The starting design is a 75-residue minibinder that rests a helix against its target and lays a short strand alongside one of the target's own. The target is the DNA-binding transcriptional activator XapR from Lachnospiraceae, possibly a single domain of it.

Target sequence: MRFDVHEGSTFTLKDQLENRIIDLTTLRTPIALNGCETKPLLKESLMAMSIPDSPLLQERSSIPLKELSRQPLILSYRYRKYMLAAFERAGLMCDIYFTCGDARTAMTMAEKGLGIAILPASMQTLSSKLTSCRISGADLTTEILLAWRKEQLPEEIQDFLKMWD

Starting binder: MTYREELLEVLKEFEEMPNPESLVYVIIRLYRIMEKHGRNPSLLSGVAFNLKGMSKEEILAAFEKIFESFLEDEQ

The two are predicted to dock like this:
């Protein structure tokens, strides 16, 4: 039995699930799954985070996607394609300043004042240095899913999961 | 009830029936409690396990690690 609490492990857990190494896991979106069923457990917004001295985030609660597109963005690989698609759908161009391997690295760079990180709202509790701001003009979210292959769970549990809500 | 009190209720319920299927129920319950209290993980998480062939000791250890993860949000 193995337990792993780590953002950067989603692809590993996905591969292990798809290759029958594990029966069930939680995964954070965006993620592409083959031959798996899922159940949403938690949904949260992606937020713009920077140090308080940022002129565009200051103490306001919201920033338009258009204004955000003109800023030095720090993105983790997980959110890069997602955010680029969001800008494209809005007819906006952006210049991604930096792409990081994981969200904690993006948070650290934002804490040093290098730009605006796009991070799940829950990560605000990990930093005393960043302020967070909602992004308006698009519905930007990330979810935690429970994921499994149908044959890996007892039918009783599967029926329960289908009726949950 | 407080967040901690609701987590302790889950612990009591699990201790009455510590089996692999109950771990699935525990995960769902813990996320629902977190959502109810406006909590989000302070760590981004992936929780993975096998349901087959677990001993009672392994089931209890799995629960303890999962439960501990949800308590760490208070730090």
């Amino acid at each position: 039995m193995r337990f792993d609490v780590h953002e950067g492990s989603t692809f590993t857990l996905k591969d292990q699930l798809e290759n029958r190494i594990i029966d069930l896991t939680t995964l954070r979106t965006p993620i592409a799954l083959n031959g798996c069923e899922t159940k949403p457990l938690l949904k949260e917004s992606l937020m713009a985070m920077s140090i308080p001295d940022s002129p565009l985030l200051q103490e306001r609660s919201s920033i338009p996607l258009k204004e955000l597109s003109r800023q030095p963005l720090i993105l983790s690989y997980r959110y890069r394609k997602y955010m680029l698609a969001a800008f494209e759908r809005a007819g906006l161009m952006c210049d991604i300043y930096f792409t990081c391997g994981d969200a904690r690295t993006a948070m650290t760079m934002a804490e040093k004042g290098l730009g605006i990180a796009i991070l799940p709202a829950s990560m605000q509790t990990l930093s005393s240095k960043l302020t967070s701001c909602r992004i308006s003009g698009a519905d930007l979210t990330t979810e935690i899913l429970l994921a499994w292959r149908k044959e890996q769970l007892p039918e009783e549990i599967q029926d329960f999961l289908k009726m949950w809500d | 009830m407080t967040y901690r009190e609701e987590l302790l209720e889950v612990l009591k319920e699990f201790e009455e029936m510590p089996n692999p299927e109950s771990l699935v129920y525990v995960i769902i319950r813990l996320y629902r409690i977190m959502e109810k209290h406006g909590r989000n993980p302070s760590l981004l998480s992936g929780v993975a396990f096998n349901l087959k062939g677990m001993s009672k000791e392994e089931i209890l250890a799995a629960f303890e690690k999962i439960f501990e993860s949800f308590l760490e949000d208070e730090q």

Every structure here is modeled, and every statement about binding is a prediction drawn from those models rather than a measurement.

On the binder's second helix, Glu21 and Val24 meet target Ile157, Tyr25 meets target Phe160, and Ile28, Tyr31 and Arg32 cover further hydrophobic surface. Binder Val47 and Phe49 pair through their backbones with target Asp23, Leu24 and Thr26, while the third helix leans on target Phe3. Each round mutates the baseline, the best binder so far.

What happens on changing valine 47 to glutamine and lysine 52 to serine? Computed binding goes down. Val47 lay against target Phe3 and made backbone hydrogen bonds to target Thr25 and Thr26, while loop residue Lys52 grazed target Asp23. The mutant cannot be placed reliably, and neither mutation can be singled out.

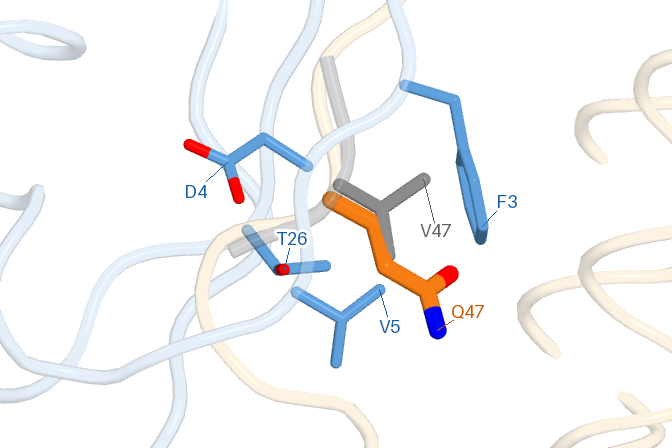
Valine 47 to glutamine near target Phe3 and Thr26, with the old side chain gray, the new one orange and target residues blue. Throughout, dashed lines are the polar contacts of just the one model drawn; the text follows the consensus of the predictions, so the two can differ.

How does the third helix take glutamate 58 to phenylalanine and lysine 65 to leucine? The result is a predicted loss. Glu58 only brushed target Met1, and Lys65 rested on target Phe3. Both replacements trade charge for hydrophobic surface, but no dependable arrangement emerges to show what they touch.

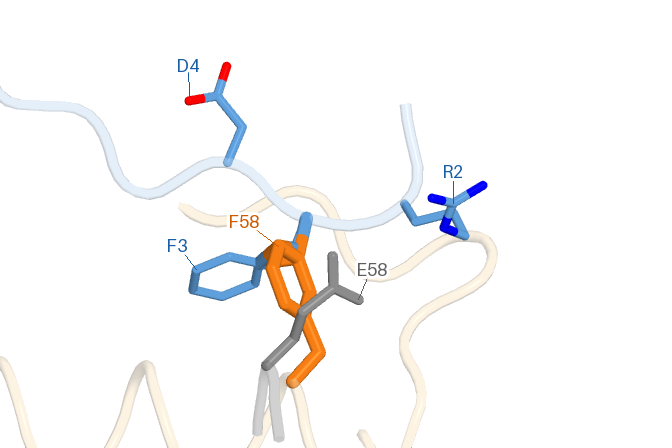
Glutamate 58 to phenylalanine, with target Arg2, Phe3 and Asp4.

What about isoleucine 28 to arginine? The design is predicted to bind more weakly. Ile28 sat among target Leu41, Leu146, Phe160 and Trp164. A charge probably suits that oily patch poorly, though the mutant's position is uncertain.

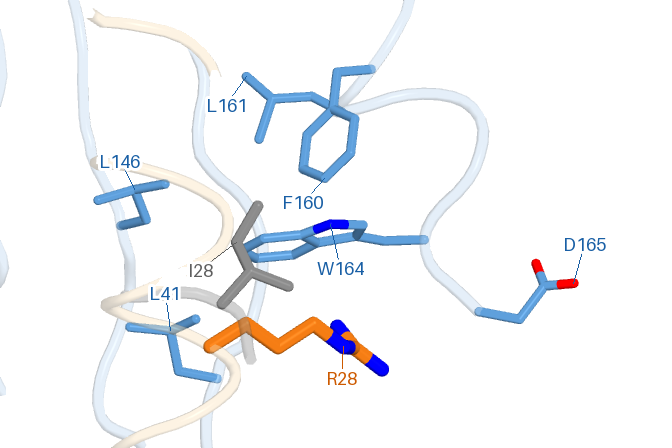
Isoleucine 28 to arginine among target Leu41, Leu146, Phe160 and Trp164.

What follows from glutamate 21 to aspartate with arginine 32 to threonine? Computed binding falls. Glu21 touched target Ile157, while Arg32 lay on target Trp164 and formed a salt bridge with target Asp165. Shorter side chains may not reach these partners, but the modeled complex is too doubtful to tell.

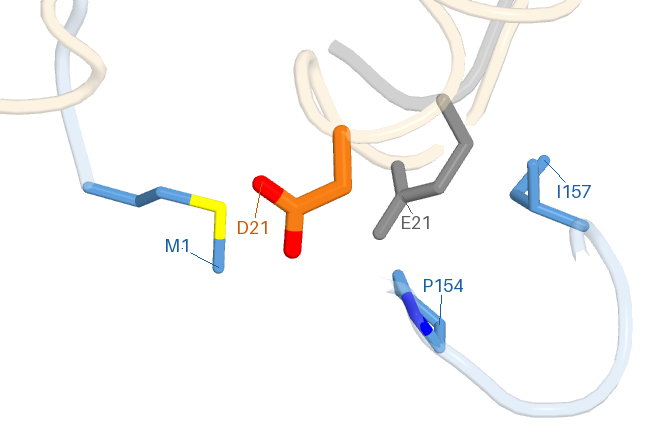
Glutamate 21 to aspartate near target Pro154 and Ile157.

How does tyrosine 31 to methionine fare? It brings a predicted loss on this baseline. The ring contacted target Leu41, Leu42 and Ile144. Methionine is chemically compatible with such neighbors, and without a trustworthy placement the contacts leave the result unexplained.

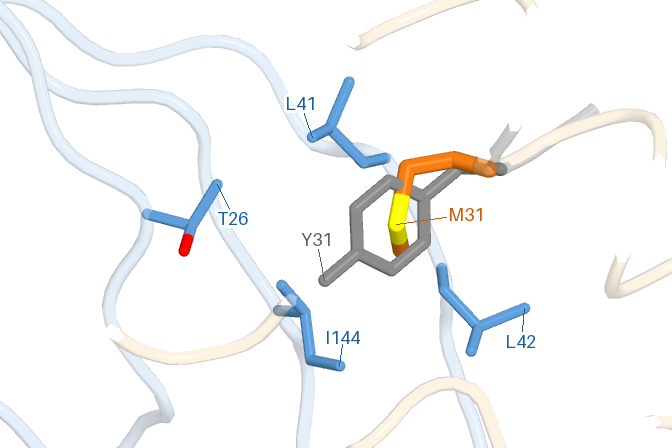
Tyrosine 31 to methionine beside target Leu41, Leu42 and Ile144.

What if glutamate 21 to aspartate comes with leucine 43 to tyrosine? Weaker binding is predicted. The first mutation shortens a side chain that met target Ile157, and the second enlarges a loop residue with no steady target partner. The binder's position is unresolved, and either could be responsible.

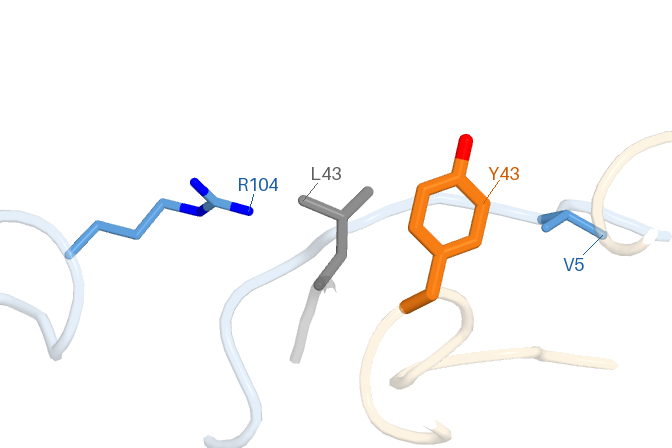
Leucine 43 to tyrosine, with target Val5 and Arg104.

What does arginine 32 to tryptophan do? Computed binding drops. Tryptophan could in principle lie against target Trp164 as arginine did, but cannot form the salt bridge to target Asp165. Lost charge or added bulk may matter, although no reliable structure confirms either.

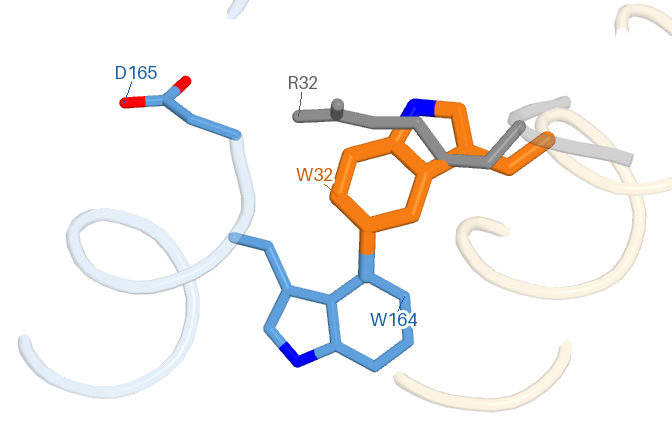
Arginine 32 to tryptophan beside target Trp164 and Asp165.

And serine 42 to alanine with alanine 48 to leucine? The pair gives a predicted loss. Loop residue Ser42 skimmed target Leu126, and strand residue Ala48 sat against target Ile22. Leucine might crowd the paired strands, but its effect is not isolated and the mutant's fit is unclear.

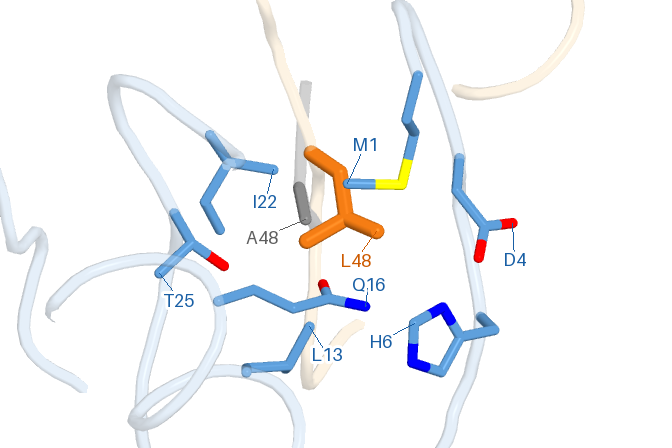
Alanine 48 to leucine near target Leu13, Ile22 and Thr25.

How does the strand respond to valine 47 to lysine? The mutant is predicted to bind more weakly. Valine favors strand geometry and touched target Phe3, so a flexible, charged replacement may unsettle the pairing at target Thr26. That remains an inference, since the new contacts cannot be assigned.

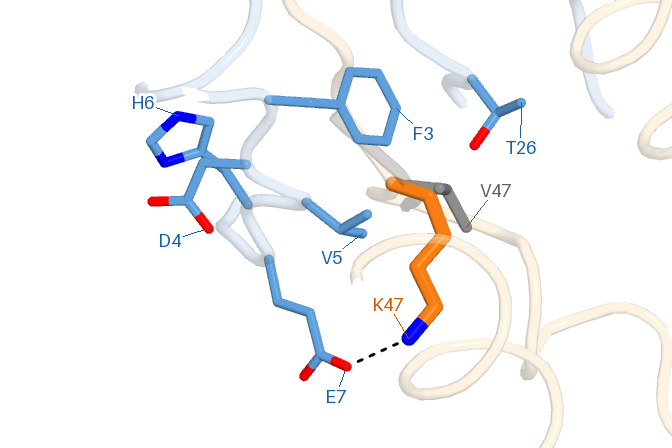
Valine 47 to lysine, with target Phe3, Val5 and Thr26.

What comes of glutamate 21 to isoleucine and tyrosine 25 to alanine? Computed binding goes up, and both mutations enter the baseline. Position 21 moves from target Ile157 to target Glu156 and Phe160, while Ala25 keeps the Phe160 contact with far less bulk.

Elsewhere, binder Glu35 reaches target Leu42 and Lys43, the backbone of binder Leu44 bonds to target Thr26, and binder Val47 and Ile66 leave target Phe3. A hydrophobic residue one turn from a small one may let the helix settle better, but the credit belongs to the pair.

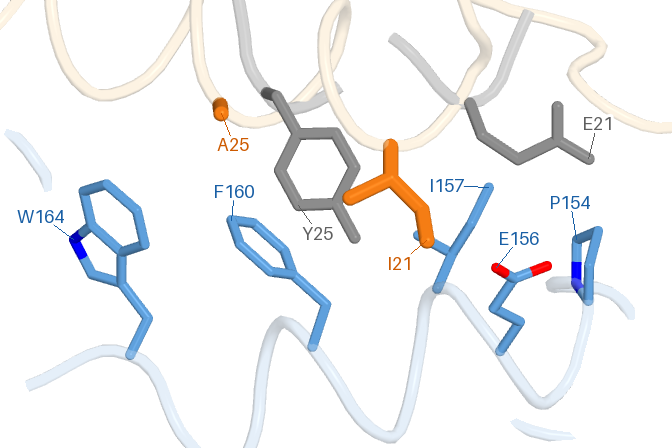
Glutamate 21 to isoleucine and tyrosine 25 to alanine near target Glu156, Ile157 and Phe160.

Where does arginine 32 to lysine lead? Predicted binding is about the same, so arginine stays. In this baseline Arg32 rests on target Trp164 without its earlier salt bridge. Lysine, also long and positive, preserves that contact and adds a hydrogen bond to the backbone of target Leu41, to no evident advantage.

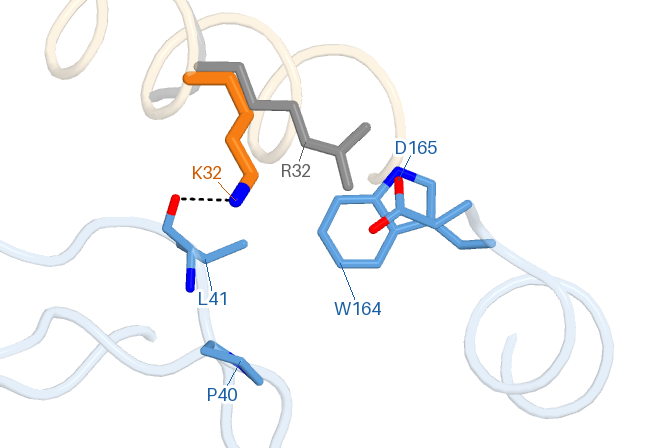
Arginine 32 to lysine, with target Leu41, Trp164 and Asp165.

What is the effect of asparagine 40 to aspartate and serine 45 to glutamate? It is a predicted gain, and both loop mutations are kept. Asp40 stays on target Leu126 but loses a hydrogen bond to target Ser122. Where Ser45 made only glancing contacts, Glu45 lies against target Arg28 and forms salt bridges with it and target Arg78. Binder Gly46 also gains backbone pairing with target Thr26. Matching the arginines' charge is a plausible cause, though Glu45 is not tested alone.

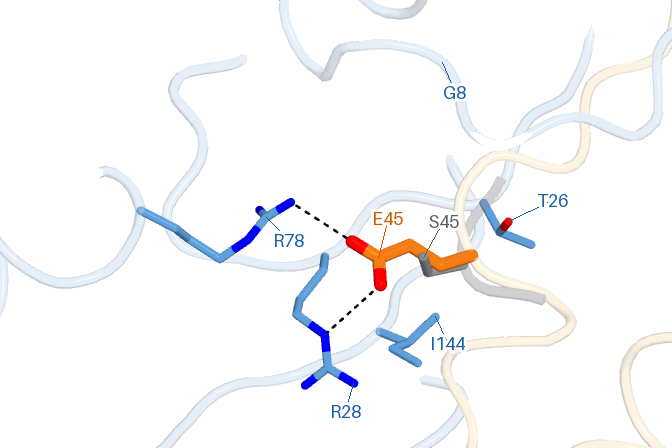
Serine 45 to glutamate near target Arg28, Arg78 and Ile144.

What does tyrosine 31 to methionine do on this baseline? The design is predicted to bind more tightly, and Met31 is carried forward. It touches target Leu41, Leu42 and Ile144 just as tyrosine did, while binder Pro41 leaves target Ser122, so the contacts offer no clear reason. Since the same mutation gave a predicted loss earlier, its value appears to depend on the intervening changes.

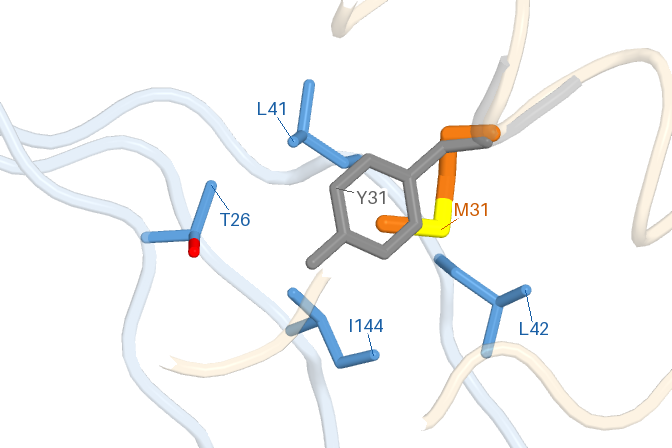
Tyrosine 31 to methionine among target Thr26, Leu41, Leu42 and Ile144.

How about valine 24 to isoleucine with alanine 61 to glutamate? Computed binding holds roughly level, and neither is kept. Ile24 retains target Leu24 and Phe160 and adds target Leu161, while position 61, on the third helix, has no steady target contact either way. Binder Ala25 loses target Phe160, and binder Arg29 and Arg32 lose target Trp164, perhaps offsetting the new packing.

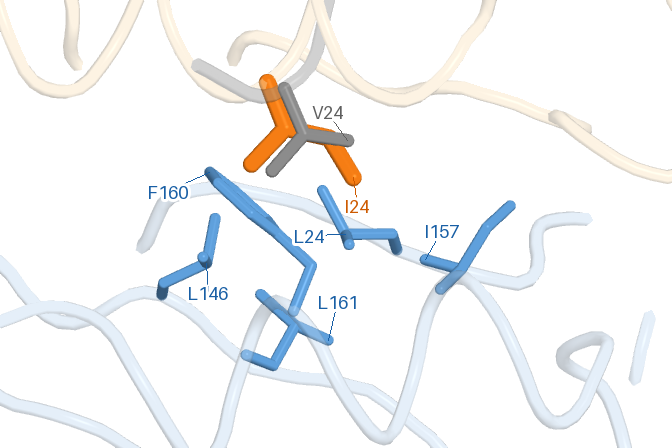
Valine 24 to isoleucine beside target Leu24, Phe160 and Leu161.

What happens with isoleucine 28 to arginine in the present design? Computed binding goes down. Arg28 keeps isoleucine's contact with target Trp164 but loses target Leu146, and binder Arg29 and Arg32 come off that tryptophan. As before, the site seems to prefer a compact hydrophobic side chain.

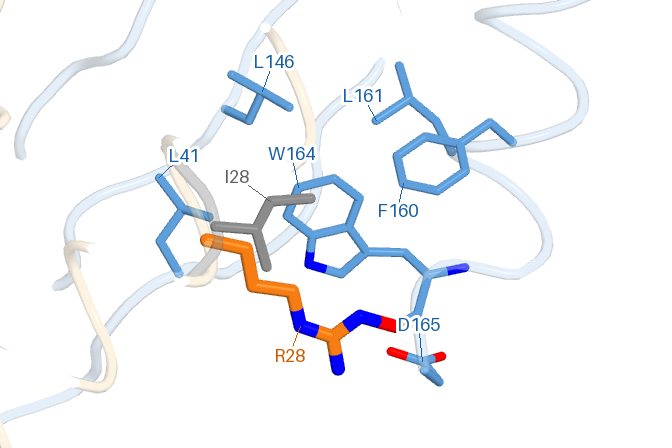
Isoleucine 28 to arginine near target Leu146 and Trp164.

What if isoleucine 28 to arginine is joined by valine 47 to glutamine? The combination is a predicted loss. Arg28 again gives up target Leu146, and binder Met31 also loses target Leu42. Gln47 preserves the backbone bonds to target Thr25 and Thr26. Arginine is the likelier cause, since it lowers computed binding by itself.

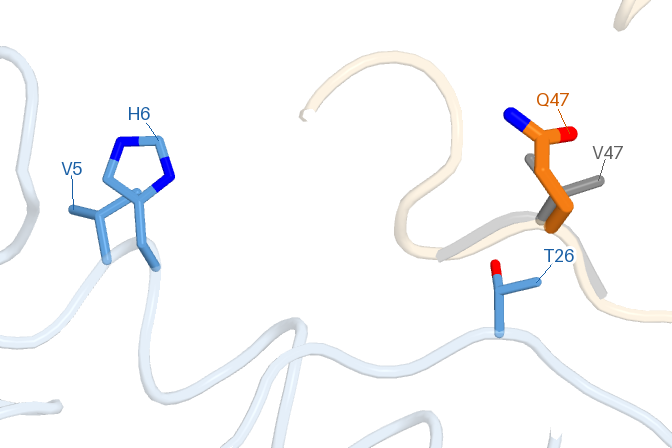
Valine 47 to glutamine, with target Val5, His6 and Thr26.

How does valine 47 to glutamine fare with alanine 61 to glutamate? Predicted binding is essentially unchanged, and the baseline stands. Gln47 keeps valine's bonds to target Thr25 and Thr26, Glu61 finds no lasting partner, and binder Ala48 slips off target Thr25. Position 47 now works through its backbone, which may explain the tolerance.

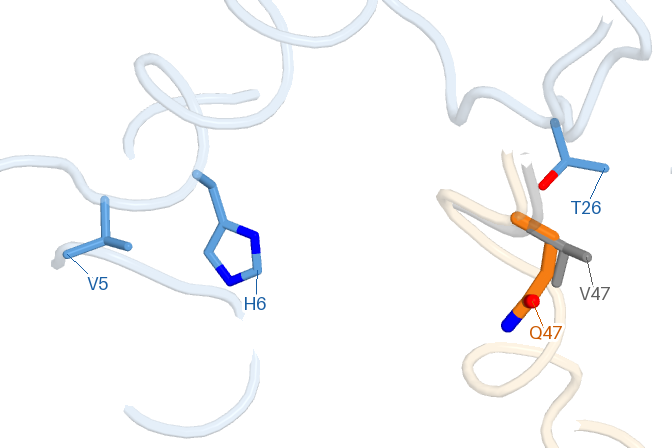
Valine 47 to glutamine beside target Val5, His6 and Thr26.

The best design carries Ile21, Ala25, Met31, Asp40 and Glu45. It shows a large predicted gain over the start, and its interface is modeled with confidence.

Final binder: MTYREELLEVLKEFEEMPNPISLVAVIIRLMRIMEKHGRDPSLLEGVAFNLKGMSKEEILAAFEKIFESFLEDEQ

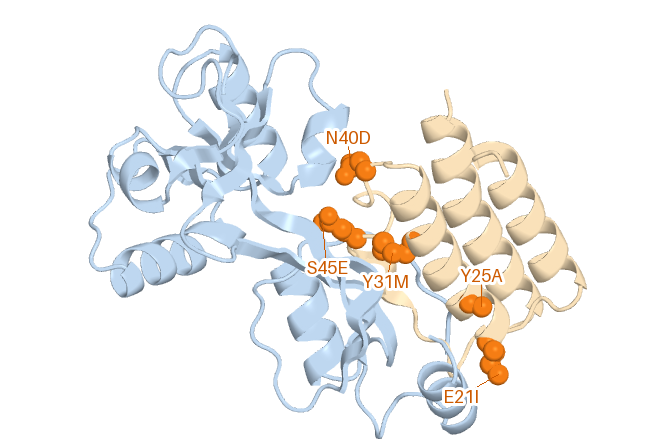
The final complex, with the target pale blue, the binder pale orange and side chains that differ from the start as orange spheres.

The predictions favor a binder helix with a hydrophobic face of modest bulk. Isoleucine at 21 and alanine at 25, favored as a pair, join Val24 around target Phe160. Ile28 covers target Leu146 and Trp164, and a long positive side chain at 32, arginine or lysine, lies on the same tryptophan. Methionine at 31 suits target Leu41, Leu42 and Ile144, but is favored only with the other retained mutations present.

In the binder's loop, the predictions favor aspartate at 40 together with glutamate at 45, which faces target Arg28. The binder's strand, from 46 to 49, should keep its backbone paired with target Asp23, Leu24 and Thr26.

The clearest thing to avoid is arginine at 28, a predicted loss in both settings. Tryptophan at 32 and lysine at 47 each lower computed binding in the starting design, as do both pairs containing aspartate at 21.